# Fitting an antibody to a PemK-like protein

A phenylalanine sits between an asparagine and a proline in a loop of the PemK-like protein from the Terrabacteria group. That loop, a neighboring strand and a helix form the site for the antibody Fv followed here. All structures and outcomes are model predictions, so experiments could show different effects on binding.

Target: MVSQGDIFYVNFNPSRGHEQMNRRPAIALSNDLVCQTSNMTIVAPISSTERNFPMYHRLNSSQTIHGKVLLDQTIALDLRARHVTDEAIVDHVSREELEEIITLYKLLFSIDDE

Starting design: VH: QVQLQESGPGLVKPSETLSLTCTVSGGSITTSDTNWGWIRQPPGKGLEWIGSIDNGGYTAYNPSLKSRVTISVDTSKNQFSLKMNSMTAADTAVYYCARQSEPDDSVKFTSPSDPFPYWGQGTLVTVSS VL: QSALTQPPSVSGAPGQRVAISCTGSSANIGAYLYIHWYQQLPRTAPKLLIYGKGNRPSGVPDRFSGSQSGTSASLVITGLQPEDEADYFCQSLYVLKALQVFGTGTKVTVL

Here is the predicted structure of the unmutated complex.
């Protein structure tokens, strides 16, 4: 279904009131091992925010979806339970950009070596 | 071309507050994907980043200075400002404002941090009794 | 460690090649943690010289080039000119503290 590097629409807060019912674009970050073992996909939202944080990766290889990947706002979602199918996939990033995104995300888990 | 100019007092007494303003011209302070930074340089020494404010009003500070620094923006005047409390002789430096962004004629690159392509002239601040 | 270490000085005769190193850690130099370089002439503000993957802004001569490998970066000046006598600083993000770090600085002397 949704694979690592795919960009797709998903509702992050389906149980909230109508003020946040809009579906948002997201990118799948986790590989198939996670999905096959837990039914979870680790995703990051994509936003048009004007904020310029180090953890906001500017998309550069996508064709229709533009904006920033919010790597500080990753979440694990059960996409099957949210009824996300292949039809929700609207774009993807290149292998090179996926490596950039994953490498930047890994920096969040760097350990202070004092 | 974007131009930046620092203004404020050149002399500050120990324990008092430094207040500097940077006036931006040739471009808007609300330009997207931009941080507005303060950087200082003690005479004959290197550059130290103080902090920045982005176009959404979010601030970032050097952890060693964070307790006594406030950076703010006034969009109506196209200005951003630095306040630094409890000044000491060790704070004597040239203070620069700078825009952090991709250069205007840039080749795109992917990085969590942009360069500083535009700097003000700098203003010397001396801390003396 | 957040420091970006540079040699205090390098020198060369006109027309020669000089290189300036910038050494850090994997938290400030590495894949997608690029080094930017600045030239500072006496009593002036720093000027961006090299950014990202060795890109030059408009107006910077092609005798200036930058590269990086591992946890080190290098600025190279070929065909050294008298006007290249200045201080040179590298800069990057230290991710562990979200800190913008400038290198210790290198004075280039033209003999």
């Amino acid at each position: 279904m949704v694979s690592q590097g795919d960009i797709f629409y998903v509702n992050f807060n389906p149980s909230r009131g109508h003020e946040q019912m809009n579906r948002r674009p997201a990118i799948a970050l986790s590989n198939d091992l996670v999905c096959q073992t837990s039914n979870m996909t680790i995703v990051a939202p994509i936003s048009s925010t004007e904020r310029n944080f180090p953890m906001y990766h500017r998309l550069n290889s996508s064709q229709t979806i533009h904006g920033k990947v919010l790597l500080d706002q990753t979440i694990a979602l059960d996409l099957r339970a949210r009824h996300v199918t292949d039809e929700a996939i609207v774009d993807h990033v290149s292998r090179e950009e996926l490596e950039e995104i994953i490498t930047l995300y890994k920096l969040l888990f760097s350990i202070d070596d004092e | 071309q974007v131009q930046l100019q620092e203004s404020g007092p050149g002399l500050v007494k120990p324990s008092e507050t430094l207040s500097l303003t940077c006036t931006v011209s040739g471009g808007s302070i609300t330009t997207s994907d931009t941080n507005w930074g303060w950087i200082r340089q003690p005479p004959g020494k290197g550059l130290e980043w103080i902090g920045s404010i982005d176009n959404g009003g979010y601030t970032a500070y050097n952890p060693s200075l964070k307790s006594r620094v406030t950076i703010s923006v006034d969009t109506s005047k196209n200005q951003f400002s630095l306040k630094m409390n409890s000044m000491t002789a060790a704070d004597t430096a040239v203070y620069y404002c700078a825009r952090q962004s991709e250069p205007d004629d840039s080749v795109k690159f992917t990085s969590p941090s942009d360069p500083f392509p535009y700097w003000g002239q700098g203003t010397l601040v001396t801390v003396s009794s | 460690q957040s420091a970006l270490t540079q040699p205090p000085s390098v020198s060369g005769a006109p027309g020669q090649r000089v290189a300036i190193s910038c050494t850090g850690s994997s938290a400030n130099i590495g894949a997608y943690l690029y080094i930017h370089w600045y030239q500072q002439l006496p009593r002036t503000a720093p000027k961006l010289l090299i950014y990202g993957k060795g890109n030059r802004p408009s107006g910077v001569p092609d005798r200036f080039s930058g590269s990086q490998s591992g946890t080190s970066a290098s600025l190279v000046i070929t065909g050294l000119q008298p006007e290249d006598e200045a201080d040179y600083f590298c800069q990057s993000l230290y991710v562990l503290k979200a800190l913008q770090v400038f290198g210790t600085g290198t004075k280039v002397t033209v003999l």

Antibody residues carry H: for the heavy chain or L: for the light, numbered sequentially along each chain. Target residues have no prefix. Each mutant is compared with the parent, the best design so far.

At the outset, CDR-H2 meets the loop from Glu50 to Phe53. H:Asp33 forms a salt bridge with Lys68, H:Glu102 and H:Asp114 pair with Arg58, and CDR-L1 rests against the helix at Glu100, Thr103 and Leu107.

## The heavy chain at Asn52

The first mutant combines H:Asn35Arg with H:Asp54Trp and ranks far lower. In the parent, H:Asn35 grazes Asn52 while H:Asp54 hydrogen-bonds to its backbone. The mutant cannot be placed reliably on the target, so its contacts are unknown. Two bulky side chains may crowd the loop, and tryptophan lacks aspartate's ability to accept a hydrogen bond.

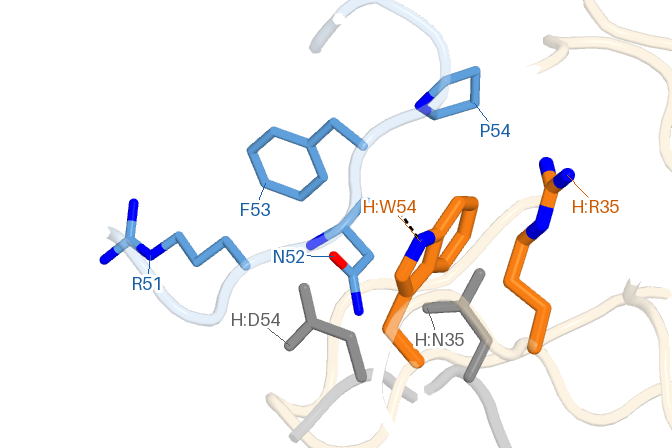
H:Asp54Trp and H:Asn35Arg beside Arg51, Asn52, Phe53 and Pro54, with old side chains in gray, new ones in orange and target residues in blue. These views use one predicted model apiece and draw its polar contacts as dashes; a bond that most other predictions lack is treated as absent in the text.

## Around Arg58 and the helix

H:Asp114Ile with L:Leu33Arg ranks lower, again without a dependable pose. Isoleucine cannot keep the salt bridge from H:Asp114 to Arg58, and arginine puts a charge where L:Leu33 lies against the nonpolar Leu107. Either mismatch could be responsible.

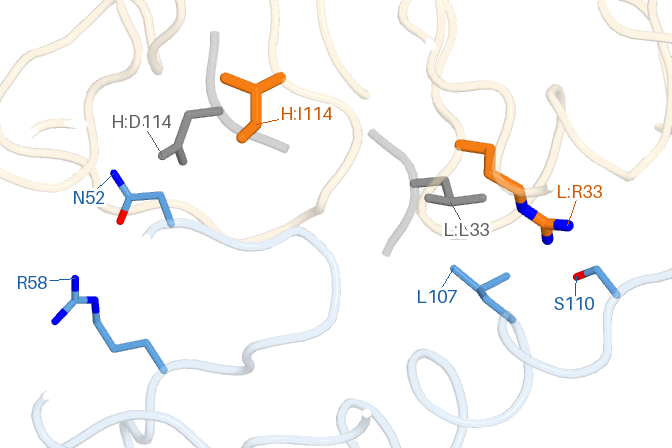
L:Leu33Arg and H:Asp114Ile with Asn52, Arg58, Leu107 and Ser110.

Pairing H:Glu102Asp with L:Tyr94Asn lifts the ranking, and this mutant becomes the parent. The shorter acid gives up its salt bridge to Arg58, while L:94 has no consistent target contact before or after. The antibody settles differently, however: H:Asn35 now hydrogen-bonds to Asn52, H:Asp54 nestles against that residue, and H:Asp33 leans on Arg58. H:Thr110 stops resting against Glu100, and L:Leu96 eases away from Ser110. A closer fit around Asn52 may be the benefit, though neither edit's own contacts explain it.

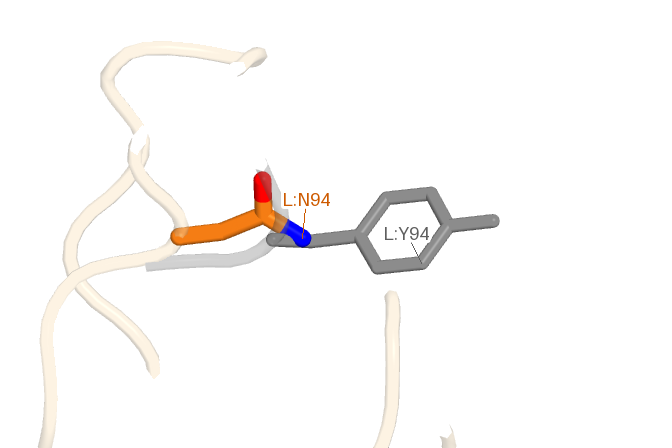
L:Tyr94Asn, with no target residue near enough to draw.

## The loop from Glu50 to Pro54

H:Asn55His plus H:Pro112Gly ranks lower. H:Asn55 hydrogen-bonds to Glu50 and Asn52, whereas histidine simply lies against Glu50. Glycine loses the contact that H:Pro112 makes with Pro54. Elsewhere, H:Asp33 trades its Lys68 salt bridge for a backbone hydrogen bond to Arg58. The loop thus loses both polar and nonpolar partners, which plausibly accounts for the drop.

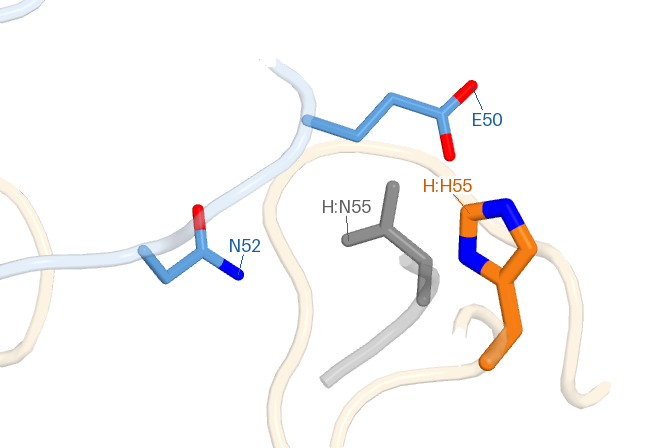
H:Asn55His beside Glu50 and Asn52.

With H:Asp54Lys and H:Asn55Arg, the ranking falls a long way, and no trustworthy pose emerges. The original pair hydrogen-bonds to Glu50 and Asn52 through short side chains. Positive charge might seem to suit Glu50, but Arg51 and Lys68 are also nearby, and long basic side chains probably cannot reproduce those close bonds.

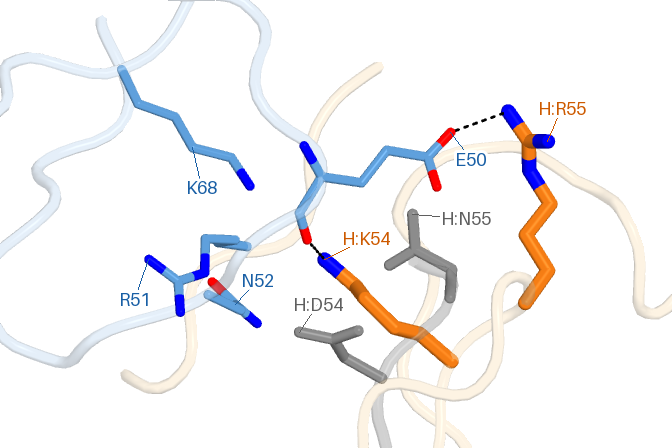
H:Asp54Lys and H:Asn55Arg with Glu50, Arg51, Asn52 and Lys68.

## The light chain along the helix

The mutant carrying H:Thr34Asp and L:Val95Ser ranks below the parent. L:Val95 fits against Pro54, Leu104 and Leu107, a nonpolar patch that the smaller, polar serine only skims. H:34 loses its backbone hydrogen bond to Asn52. As the pose shifts, H:Asn35 and H:Asn55 lose their bonds to Asn52 too. New contacts, including H:Asp33 to Asn52 and a salt bridge from H:Asp102 to Arg58, apparently do not compensate.

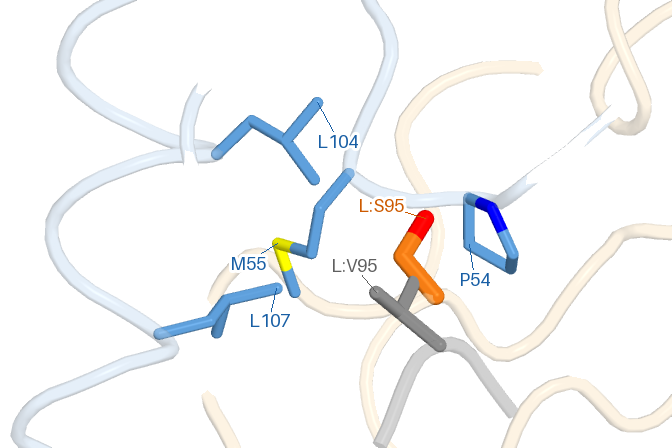
L:Val95Ser with Pro54, Met55, Leu104 and Leu107.

L:Tyr34Arg together with L:Leu96Val also ranks lower. Arginine turns a glancing contact with Glu100 into a salt bridge, and valine brushes Leu107 and Ser110 much as leucine does. The antibody moves, gaining the salt bridge from H:Asp102 to Arg58 but losing the hydrogen bonds from H:Thr34 to Asn52 and from H:Asn55 to Glu50. Added charge pairs seem a poor exchange for that hold on the loop.

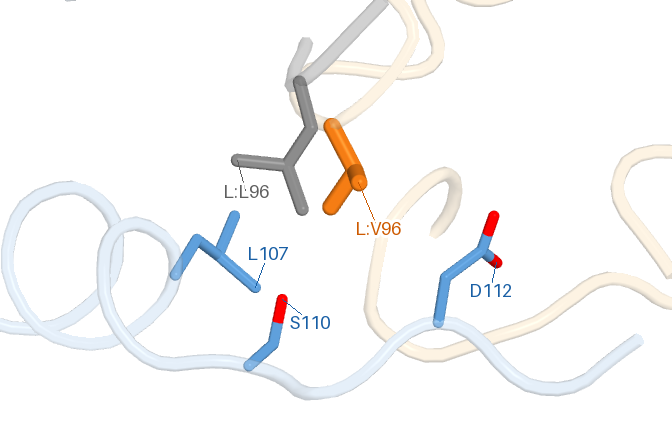
L:Leu96Val near Leu107, Ser110 and Asp112.

## The heavy-chain loops at Asn52 and the strand

Combining H:Asp54Lys with H:Ser111Gln sends the ranking far lower and leaves the pose unresolved. In the parent, H:Ser111 only brushes Arg58, whereas H:Asp54 sits against Asn52 and bonds to its backbone. Every mutant replacing this aspartate, with tryptophan or lysine, has fallen steeply. That suggests a need for a small hydrogen-bond acceptor, although each carries a second edit.

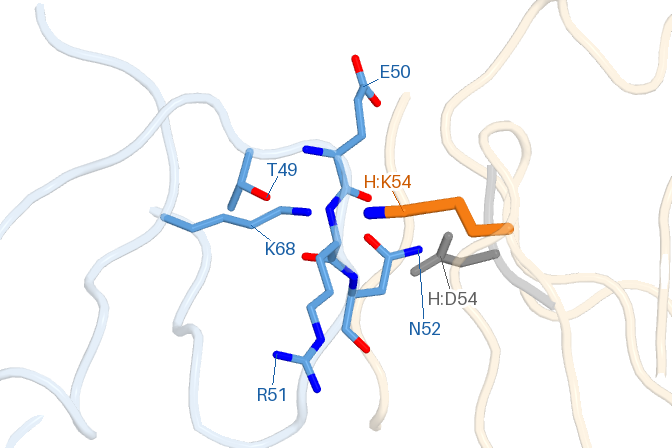
H:Asp54Lys, laid onto the parent's pose, with Thr49, Glu50, Arg51, Asn52 and Lys68.

H:Asn35Thr and H:Lys108Asn together rank lower. H:108 just grazes Asn60 with either side chain, but threonine at H:35 loses the hydrogen bond to Asn52. That is the likelier cause, since threonine's hydroxyl does not reach as far as asparagine's amide.

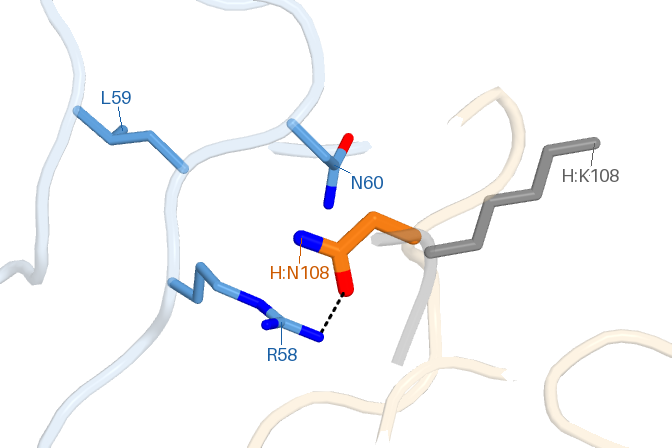
H:Lys108Asn near Arg58, Leu59 and Asn60.

## Facing Arg51

The ranking drops for H:Thr34Ile with H:Tyr58Asp. H:Tyr58 lies against Arg51, and aspartate hardly reaches it despite the complementary charge. Isoleucine at H:34 loses the backbone bond to Asn52. In the shifted pose, H:Asp54 also lets go of Asn52, while H:Val107 and H:Phe109 move against Arg58. Once more, contact gained at the strand does not appear to replace contact lost at the loop.

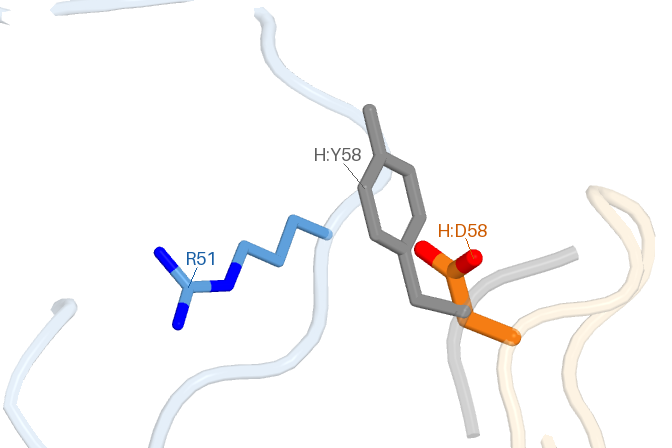
H:Tyr58Asp beside Arg51.

H:Tyr58Lys, paired with L:Asn28Ser, ranks lower as well. Lysine keeps only a faint contact with Arg51, and neither residue at L:28 engages the target consistently. The pose changes, bringing H:Asp102 and H:Phe109 to Arg58 but breaking the bonds from H:Thr34 and H:Asn35 to Asn52. Since neither an acid nor a base preserves the Arg51 contact, tyrosine's broad ring is probably what suits it.

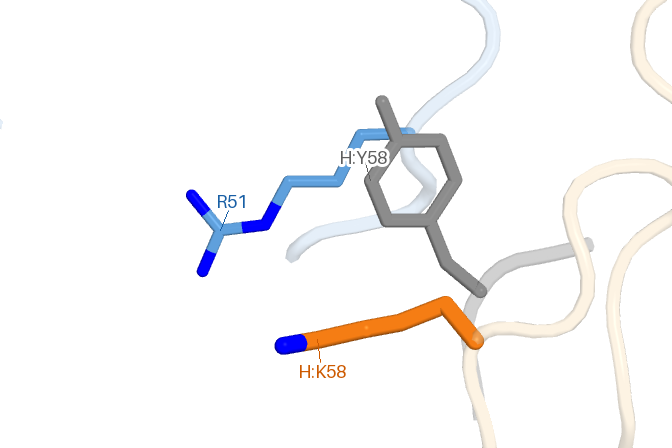
H:Tyr58Lys beside Arg51.

## CDR-H3 and the rim of the site

A mutant with H:Pro112Val and L:Asn28Lys ranks higher and takes over as the parent. Where proline rests against Pro54 alone, valine meets Asn52, Phe53 and Pro54. Lysine at L:28 reaches the backbone of Ile111 with a hydrogen bond, which neither asparagine nor serine makes.

Nearby, H:Thr110 gains a bond to the Phe53 backbone and a contact with Pro54, and H:Lys108 settles against Glu100, while L:Val95 loses touch with Leu104. Valine's branched shape may fill space that proline covers only partly and glycine leaves empty. Both edits add contacts, so the credit cannot be assigned to one.

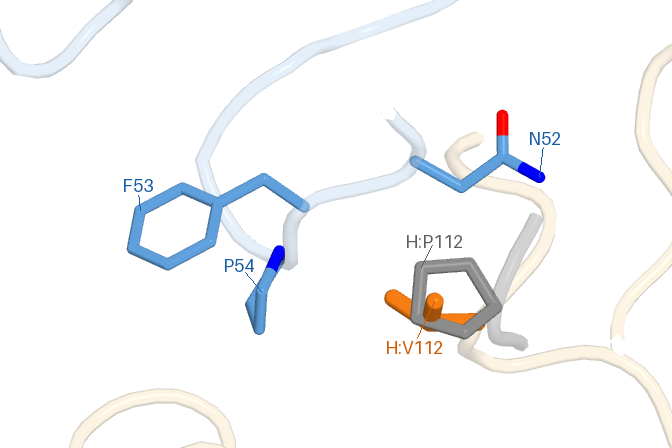
H:Pro112Val against Asn52, Phe53 and Pro54.

H:Thr34Val with H:Lys108Pro ranks below this new parent. H:Lys108 now has a backbone hydrogen bond to Asn60, a salt bridge to Glu96 and contact with Glu100. Proline, with neither a charge nor a backbone NH, keeps none of them, though L:Val95 regains Leu104. Valine at H:34 loses the backbone bond to Asn52, as aspartate and isoleucine do, hinting that threonine helps position the main chain.

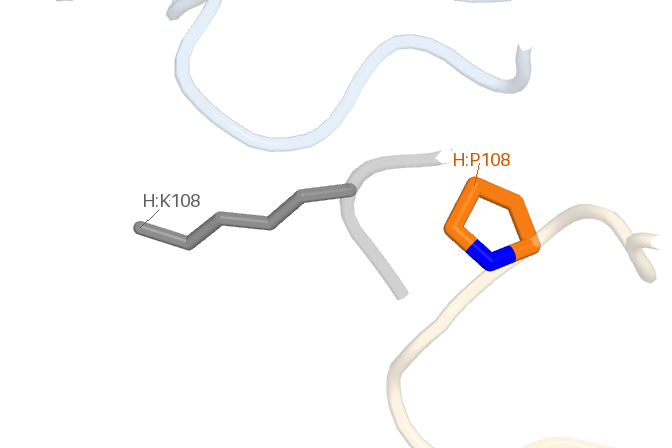
H:Lys108Pro, with the old binder laid onto the new pose and no target residue near enough to draw.

## Tyrosines at Arg51 and Glu100

H:Tyr58Lys combined with L:Tyr34Phe ranks far lower. Lysine again makes scant contact with Arg51, and may be repelled by it. Phenylalanine, lacking tyrosine's hydroxyl, loses the light touch on Glu100. H:Lys108 also slips off Glu100, while L:Val95 returns to Leu104. These modest changes do not fully explain so large a fall.

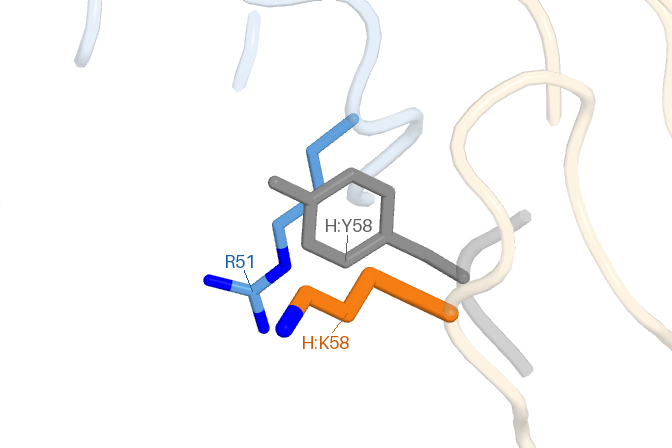
H:Tyr58Lys next to Arg51.

## The whole interface

The best design carries H:Glu102Asp, L:Tyr94Asn, H:Pro112Val and L:Asn28Lys. It ranks far higher than the start, and its predicted interface is moderately confident.

Final design: VH: QVQLQESGPGLVKPSETLSLTCTVSGGSITTSDTNWGWIRQPPGKGLEWIGSIDNGGYTAYNPSLKSRVTISVDTSKNQFSLKMNSMTAADTAVYYCARQSDPDDSVKFTSVSDPFPYWGQGTLVTVSS VL: QSALTQPPSVSGAPGQRVAISCTGSSAKIGAYLYIHWYQQLPRTAPKLLIYGKGNRPSGVPDRFSGSQSGTSASLVITGLQPEDEADYFCQSLNVLKALQVFGTGTKVTVL

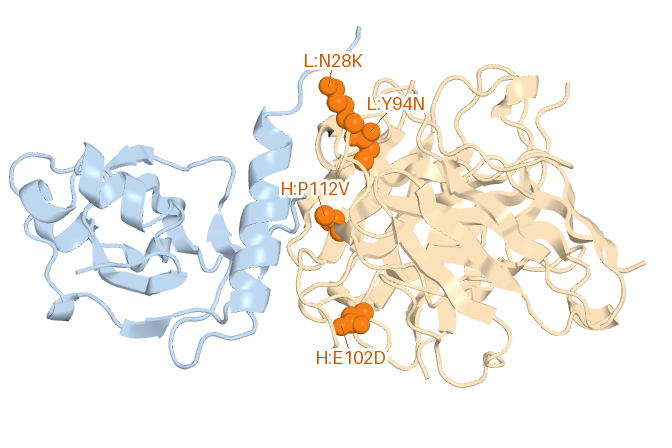
The final complex, with the target in pale blue, the antibody in pale orange and side chains that differ from the start as orange spheres.

## What this target wants

The predictions favor short polar residues gathered around Asn52: threonine at H:34, asparagine at H:35, aspartate at H:54 and asparagine at H:55, which also bonds to Glu50. Beside them, Arg51 is best served by the aromatic ring of H:Tyr58.

The nonpolar surface formed by Phe53, Pro54, Leu104 and Leu107 suits hydrophobic partners, including H:Val112, H:Phe109, L:Leu33 and L:Val95. At the edges, the favored design uses long lysines, with H:108 reaching Glu96 and L:28 reaching the Ile111 backbone. Because edits come in pairs, these individual preferences remain inferences.

The modelled results argue against bulky or basic residues at H:54 and H:55, charged replacements for H:Tyr58, glycine at H:112, proline at H:108 and polar side chains facing Leu107. They also argue against chasing salt bridges to Arg58 or Glu100 at the cost of the hydrogen bonds to Glu50 and Asn52.